The surface covered by this nanobody combined helices and loops, with hydrophobic side chains lying among charged ones. It belonged to the chromosomal replication initiator DnaA C-terminal domain-containing protein of a Desulfobacteraceae bacterium.

Target sequence: MERRYQLEAMGYDFNTIVERISRIFKIAVKYILSPGKQPERVTARSVLAYWAVRELGISGTNIGKRLRISQSAVSRAVQRGEQLVSEHRLFLYDTRNA

Starting nanobody: QVQLQESGGGLVQAGGSLRLSCAASGTTSSIFLMGWYRQAPGKERELVAGIILNVKKIYADSVKGRFTISRDNAKNTVYLQMNSLKPEDTAVYYCAVALRFRGDSVDEADYWGQGTQVTVSS

Predicted structure:
Amino acid sequence: MERRYQLEAMGYDFNTIVERISRIFKIAVKYILSPGKQPERVTARSVLAYWAVRELGISGTNIGKRLRISQSAVSRAVQRGEQLVSEHRLFLYDTRNA
Amino acid sequence: QVQLQESGGGLVQAGGSLRLSCAASGTTSSIFLMGWYRQAPGKERELVAGIILNVKKIYADSVKGRFTISRDNAKNTVYLQMNSLKPEDTAVYYCAVALRFRGDSVDEADYWGQGTQVTVSS
Repeated sequence: MERRYQLEAMGYDFNTIVERISRIFKIAVKYILSPGKQPERVTARSVLAYWAVRELGISGTNIGKRLRISQSAVSRAVQRGEQLVSEHRLFLYDTRNA
Repeated sequence: QVQLQESGGGLVQAGGSLRLSCAASGTTSSIFLMGWYRQAPGKERELVAGIILNVKKIYADSVKGRFTISRDNAKNTVYLQMNSLKPEDTAVYYCAVALRFRGDSVDEADYWGQGTQVTVSS
């Protein structure tokens, strides 16, 4: 709750996190947002689902509509994204590292 | 700590091929990018090819279509297959690891191999 409010106050939303993920994985935004089984796409979409749901508080239903996947698929993507973010030390923004 | 052990450089005629390899050991579970940089005398060091998060391969425009990066996860080893070599590919090639994403600006690897000379004669 408090973290979500802080991120909103800083101007973070779905679009800004998609753009950051595009920079991290060096893949196009349209590629991330479209469904497919390529490993880089699946990995990026999992990180997106995790940050959107857990950091921004966007509903799983909303994310499912945006990514064209079921709510159960969103839940699995969130779990995978959490592990990816932790394992590879991915950060939503750079100022936290200073 | 990550330790890098390179091999595969040498002298080759234009049009030829070489395969570089780099074995990584130590704490490798947090690697963001593993790949190859090169530096010719008097030039800036440049990223040649890399693997981001073990899923996304990236290449410098000058080598795209001629070089292929791959990884053997069982051995924590990255390979650079260099085909259709040109004299302008002559450089010291460095295996490198970056532990974190640092934006799009400066190439900032955290660990570097010793470098291996690749010389392409015309």

Nothing was measured: all structures and binding effects described here were computed predictions. Each candidate was made from the parent sequence, meaning the best design up to that point, and compared with it. Residues are numbered sequentially along each chain, without an antibody numbering scheme, and all substitutions were in the binder.

The first candidate combined S29N, I52D, K56W and R100Y. In the binder's CDR2, Ile52 had rested against target Lys26, and Lys56 against target Ile27 and Glu40. Binder Arg100 had grazed target Arg89 and Phe91, while Ser29 had no steady partner. Predicted affinity stood far below the parent's, and the binder could not be placed reliably. Disruption of CDR2 packing was plausible, but no single substitution could be blamed.

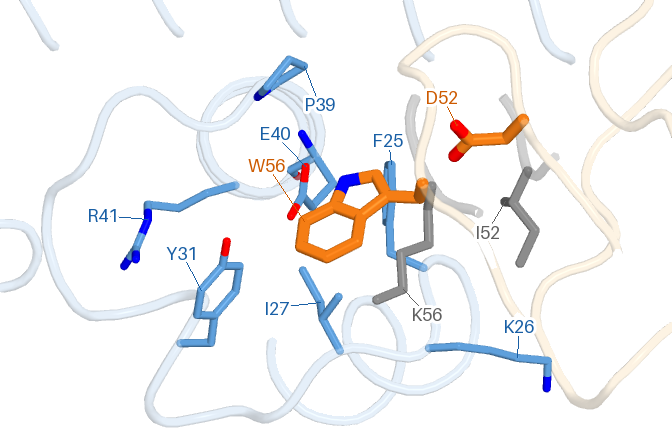
K56W and I52D laid onto the parent's pose, with old side chains gray, new ones orange, and target residues including Lys26, Ile27 and Glu40 blue. Here and below, any dashes link polar atoms that lie close in one sampled model; some don't hold up in repeat predictions, and the text doesn't count them.

F32V shrank a CDR1 residue that had lain against target Ile24 and Leu90. Swapping it in was predicted to leave a weaker binder. Valine only brushed target His88, and the CDR3 contacts shifted. In this setting, the smaller side chain probably could not reach the hydrophobic surface that the ring had covered.

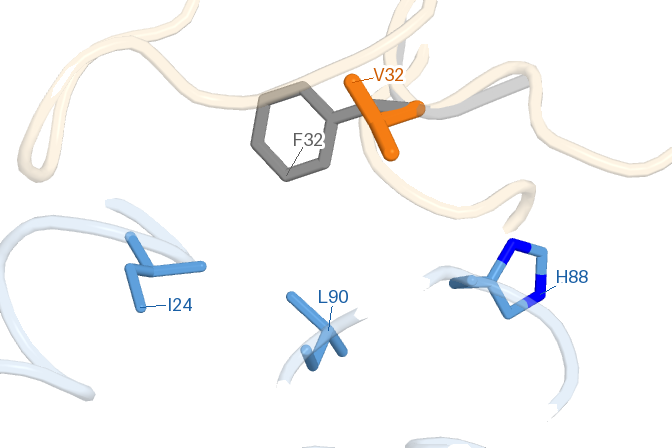
F32V beside target Ile24, His88 and Leu90.

L53Y, I58V, F101V and D104L came together. Binder Leu53 had contacted target Phe25 and His88, and Ile58 target Lys26. In CDR3, Phe101 had covered target Arg20, Arg23 and Ile24, while Asp104 formed a salt bridge with that same Arg23. Relative to the parent, the set made a much poorer predicted binder. No dependable complex emerged, perhaps because both loops were disturbed at once.

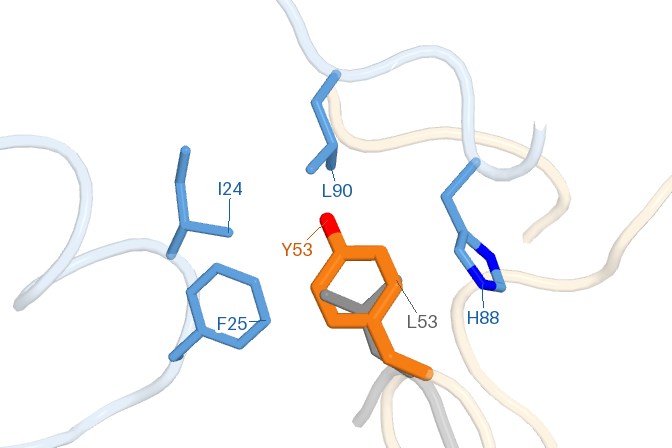
L53Y with target Ile24, Phe25, His88 and Leu90.

L53I changed only the branching of the side chain facing target Phe25 and His88. The variant showed essentially unchanged binding in the model and was not kept. Isoleucine retained both contacts and also reached target Leu90, suggesting that either aliphatic shape suited this spot.

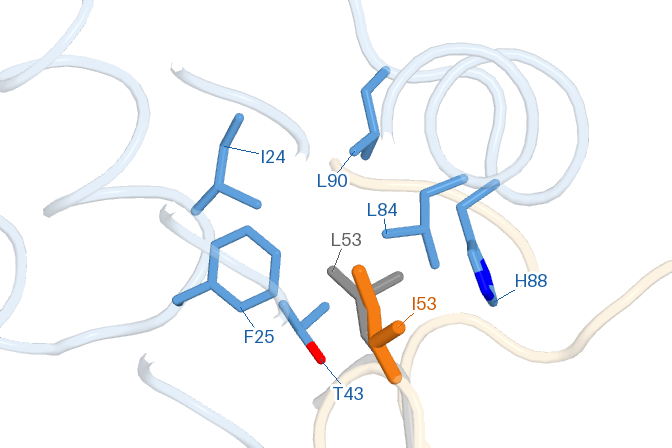
L53I near target Phe25, His88 and Leu90.

K56L removed the positive charge from the side chain lying along target Ile27 and Glu40. Computed affinity fell far below that of the parent sequence, with no trustworthy binding geometry. Lysine offers a long, flexible chain with a polar tip, and a branched hydrocarbon probably made a poor replacement next to an acidic residue.

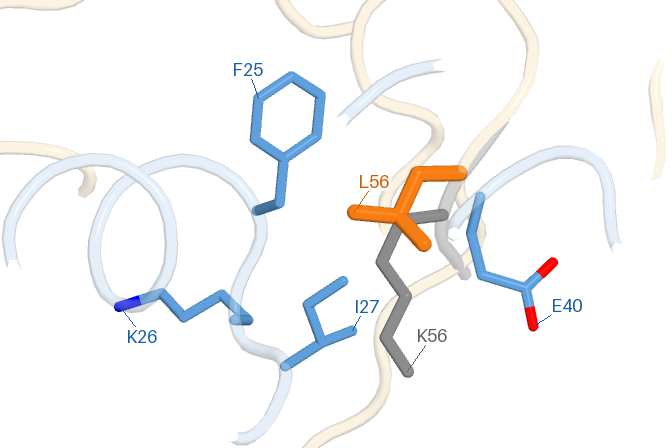
K56L with target Phe25, Lys26, Ile27 and Glu40.

D104L replaced the aspartate paired with target Arg23. The swap was expected to leave the nanobody a weaker binder. Leucine settled against target Lys26 instead, and that nonpolar contact apparently did not repay the lost salt bridge.

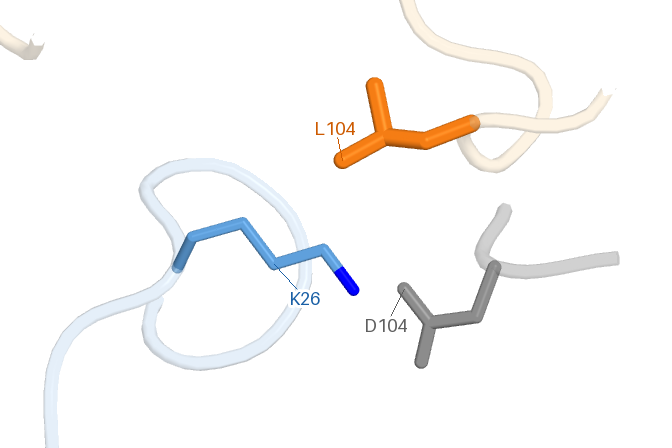
D104L near target Lys26, with the parent laid onto the new pose.

R100F put an aromatic ring where arginine had only skimmed target Arg89 and Phe91. Relative to the parent, it made a poorer predicted binder. The ring met target His88 and Arg89. Next door, binder Phe101 gained a backbone hydrogen bond with target His88 and contact with Leu90, but left target Arg23. That loss may have mattered, although the contacts gave no clear explanation.

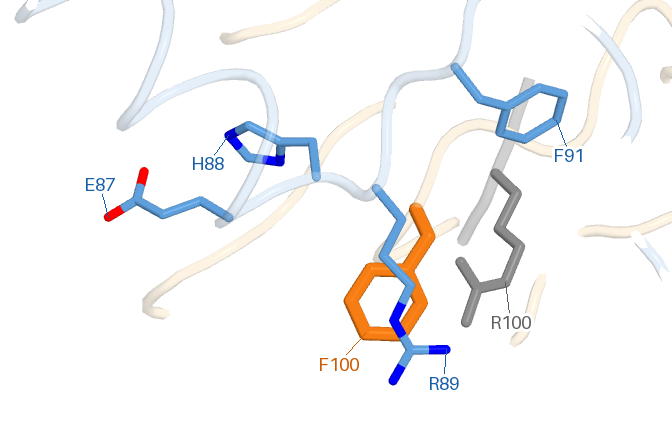
R100F among target Glu87, His88, Arg89 and Phe91.

F101L took away the ring that spanned target Arg20, Arg23 and Ile24. This variant showed poorer modelled binding. Leucine held on to Ile24 alone. A flat aromatic face can lie along arginine side chains and interact with their charge, which probably explained why a smaller aliphatic group fell short.

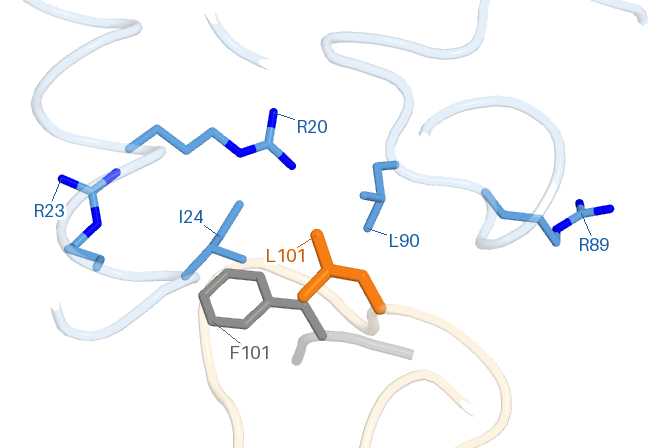
F101L facing target Arg20, Arg23 and Ile24.

L53I was next paired with R100Y, altering the leucine beside target Phe25 and His88 and the arginine near target Arg89 and Phe91. Predicted affinity stood about level with that of the parent, which was retained. Binder Ile53 kept the leucine's partners, Tyr100 met target His88 and Arg89, and binder Phe32 also reached His88. Binder Phe101 shifted as it had with R100F. New contacts evidently did not guarantee a gain.

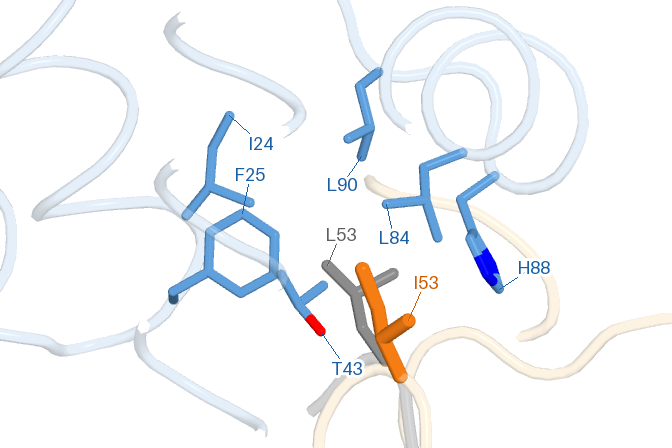
L53I shown with target Phe25, His88 and Leu90.

S30L enlarged a CDR1 serine that had made glancing contact with target Glu87 and Arg89. Introducing it left a far weaker binder in the prediction, and one whose position was uncertain. The likely inference was that this polar edge had little tolerance for a bulky hydrophobic group, however lightly the serine had touched it.

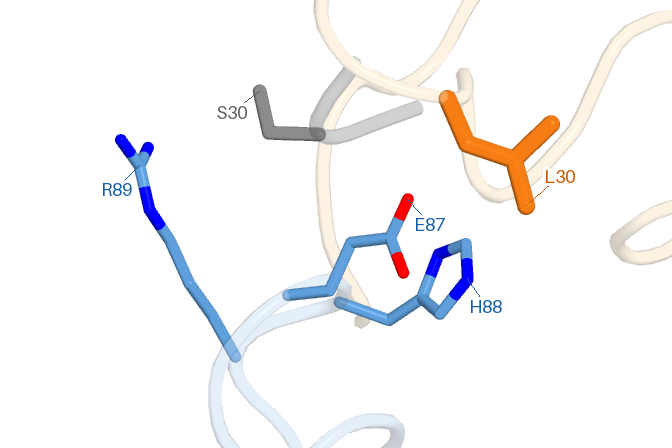
S30L laid onto the parent's pose beside target Glu87, His88 and Arg89.

Another candidate carried S30P, L53V, F101M and G103H. Binder Ser30 had skirted target Glu87 and Arg89, and Gly103 target Arg23. Binder Leu53 had sat against target Phe25 and His88, and Phe101 against target Arg20, Arg23 and Ile24. Compared with the parent, this was a much poorer predicted binder, lacking a credible docked arrangement. Losing the ring or restricting the loop backbones could have contributed, but the effects were inseparable.

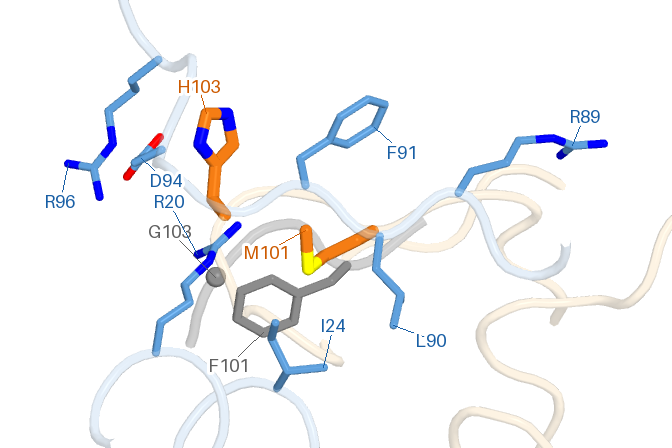
F101M and G103H with target residues including Arg20, Ile24 and Phe91.

S29E and K56S changed a serine with no steady partner and the lysine alongside target Ile27 and Glu40. The variant showed poorer computed binding. Binder Glu29 remained unengaged, while Ser56 hydrogen-bonded to the backbone of target Phe25 and binder Ser30 to target Glu87. These bonds apparently failed to offset the lost lysine packing and the withdrawal of binder Phe101 from target Arg20 and Arg23.

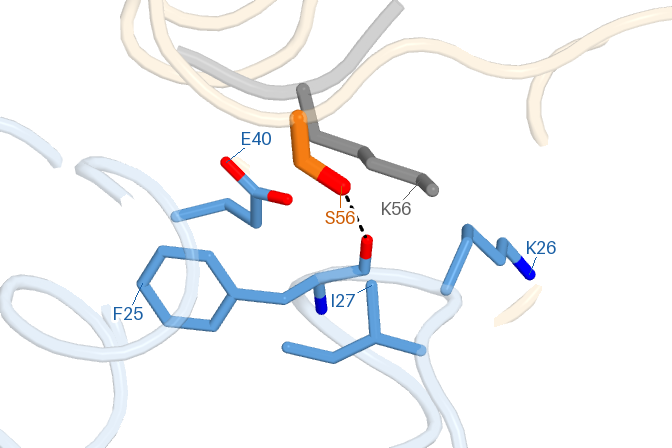
K56S next to target Phe25, Lys26, Ile27 and Glu40.

K56Y arrived with R100Q, F101Q and G103Q. The lysine had contacted target Ile27 and Glu40, and the phenylalanine target Arg20, Arg23 and Ile24, whereas the arginine and glycine had made only marginal contact. Modelled affinity stood far below the parent's, and no reliable interface could be described. This fitted the earlier sensitivity of binder positions 56 and 101 without isolating either.

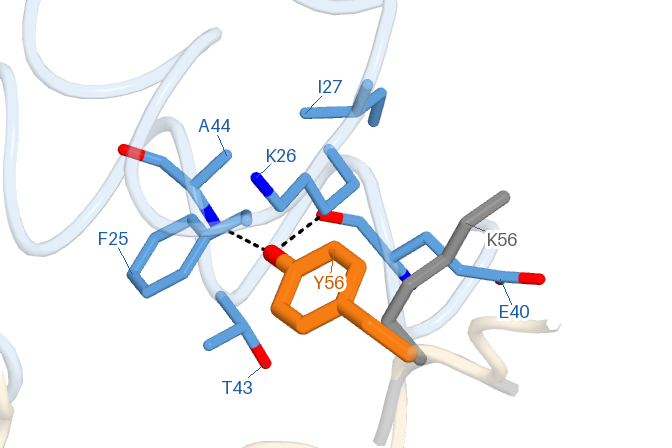
K56Y near target Ile27, Glu40 and Thr43.

R100Y and F101Y placed adjacent tyrosines in CDR3, replacing the arginine near target Arg89 and Phe91 and the ring over target Arg20, Arg23 and Ile24. Swapping them in was predicted to give a stronger binder, and this candidate became the parent sequence. Binder Tyr100 lay against target His88 and Arg89. Binder Tyr101 contacted target Ile24, Leu90 and Phe91, hydrogen-bonded to Arg20, and made a backbone-to-backbone hydrogen bond with His88. Binder Asp104 gained a salt bridge to target Arg20. Adding a hydroxyl while keeping the ring at 101 plausibly helped, but F101Y was never tried alone, so the credit belonged to the pair.

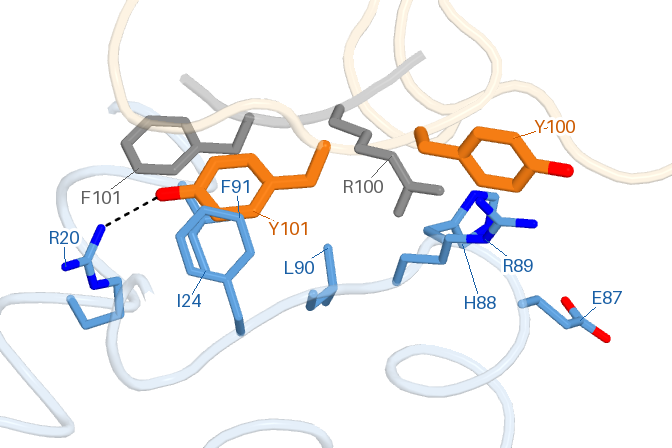
R100Y and F101Y with target residues including Arg20, Ile24, His88 and Arg89.

On that background, K56R exchanged the lysine beside target Ile27 and Glu40 for another basic residue. Relative to the new parent, it made a better predicted binder and was carried forward. Arginine preserved both contacts and added hydrogen bonds to the backbone of target Phe25 and Lys26. It seemed to unite the reach and charge of lysine with the backbone bonding seen for serine, a combination that leucine could not offer.

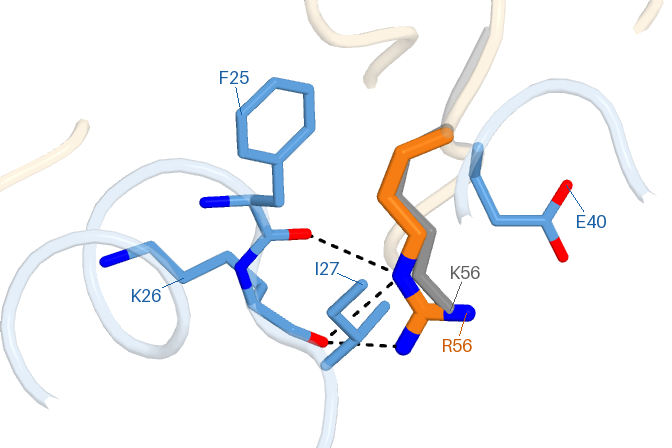
K56R alongside target Phe25, Lys26, Ile27 and Glu40.

Y100D put an acid in place of the ring resting on target His88 and Arg89. The variant showed poorer predicted binding, so tyrosine stayed. Aspartate formed a salt bridge with target Arg89, but binder Tyr101 lost its hydrogen bonds to target Arg20 and His88, and binder Phe32 also parted from His88. The charge pair probably came at the expense of its neighbours' positioning.

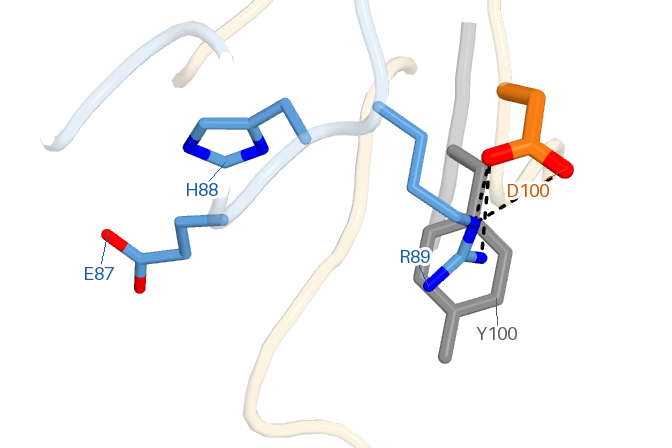
Y100D beside target Glu87, His88 and Arg89.

S29N, I31F, F32V and L53I were then combined. In the parent, Ser29 had no steady partner and Ile31 just reached target His88. Binder Phe32 had covered target Ile24, His88 and Leu90, and Leu53 target Phe25 and His88. Predicted affinity stood above the parent's, and all four substitutions were kept. Binder Asn29, Phe31 and Val32 made only light contacts along target His88 to Leu90, while binder Ile53 added Leu90. Binder Ser30 and Leu99 gained backbone hydrogen bonds to target Arg89. Meanwhile, binder Tyr100 left target His88, and Tyr101 traded its hydrogen bonds for packing against target Arg20. Since F32V alone had been unfavorable and L53I neutral in the starting design, the gain may have reflected a collective resettling of the loops.

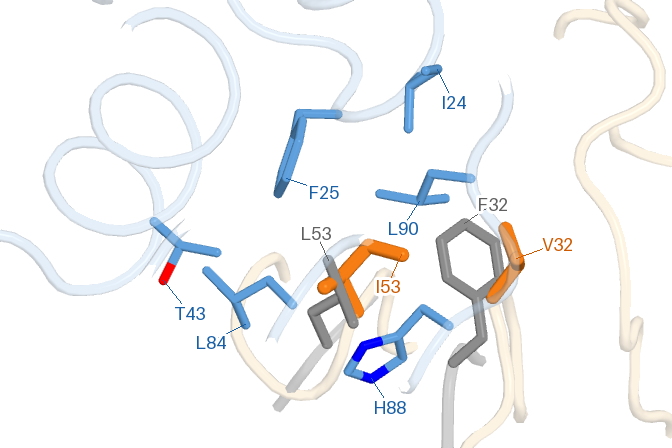
L53I and F32V with target Ile24, Phe25, His88 and Leu90.

A further candidate brought N29Q, I52V, L99W and Y101Q. Binder Asn29 had brushed target Arg89, to which Leu99 made a backbone hydrogen bond. Binder Ile52 had contacted target Phe25 and Lys26, and Tyr101 target Arg20, Arg23 and Ile24. These swaps were predicted to leave a far weaker binder and were dropped. The complex could not be modelled with confidence, and removal of the ring at 101 was one plausible cause among several.

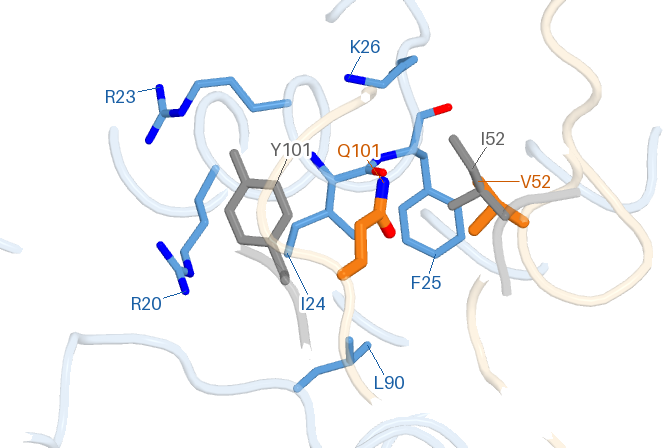
Y101Q and I52V laid onto the parent's pose near target Arg20, Arg23, Ile24 and Lys26.

The best design overall therefore carried S29N, I31F, F32V, L53I, K56R, R100Y and F101Y. It was predicted to bind far better than the starting nanobody, through a confidently modelled interface.

Final sequence: QVQLQESGGGLVQAGGSLRLSCAASGTTNSFVLMGWYRQAPGKERELVAGIIINVRKIYADSVKGRFTISRDNAKNTVYLQMNSLKPEDTAVYYCAVALYYRGDSVDEADYWGQGTQVTVSS

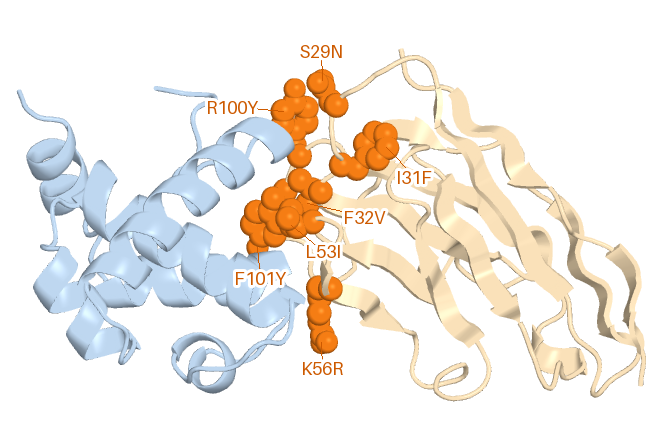
The whole final complex, with the target pale blue, the binder pale orange, and side chains that differ from the start as orange spheres.

Against this target, the predictions favored aliphatic side chains at binder positions 52, 53, 55 and 58, which together covered target Phe25, Lys26 and their surroundings. Position 56 did best with a long, basic residue, especially arginine, which could lie along target Ile27 and Glu40 while bonding to the nearby backbone. In CDR3, they favored tyrosines at 100 and 101, the former against target Arg89 and Phe91 and the latter across target Arg20, Arg23 and Ile24, with aspartate preferred to leucine at 104. A small serine suited position 30, which joined binder Leu99 in making backbone hydrogen bonds to target Arg89.

The predictions argued against leucine at binder position 30 or 56, aspartate at 100, and loss of the aromatic ring at 101. Valine at 32 was accepted only in the company of other changes, so a substitution's predicted value had to be judged in the sequence that carried it.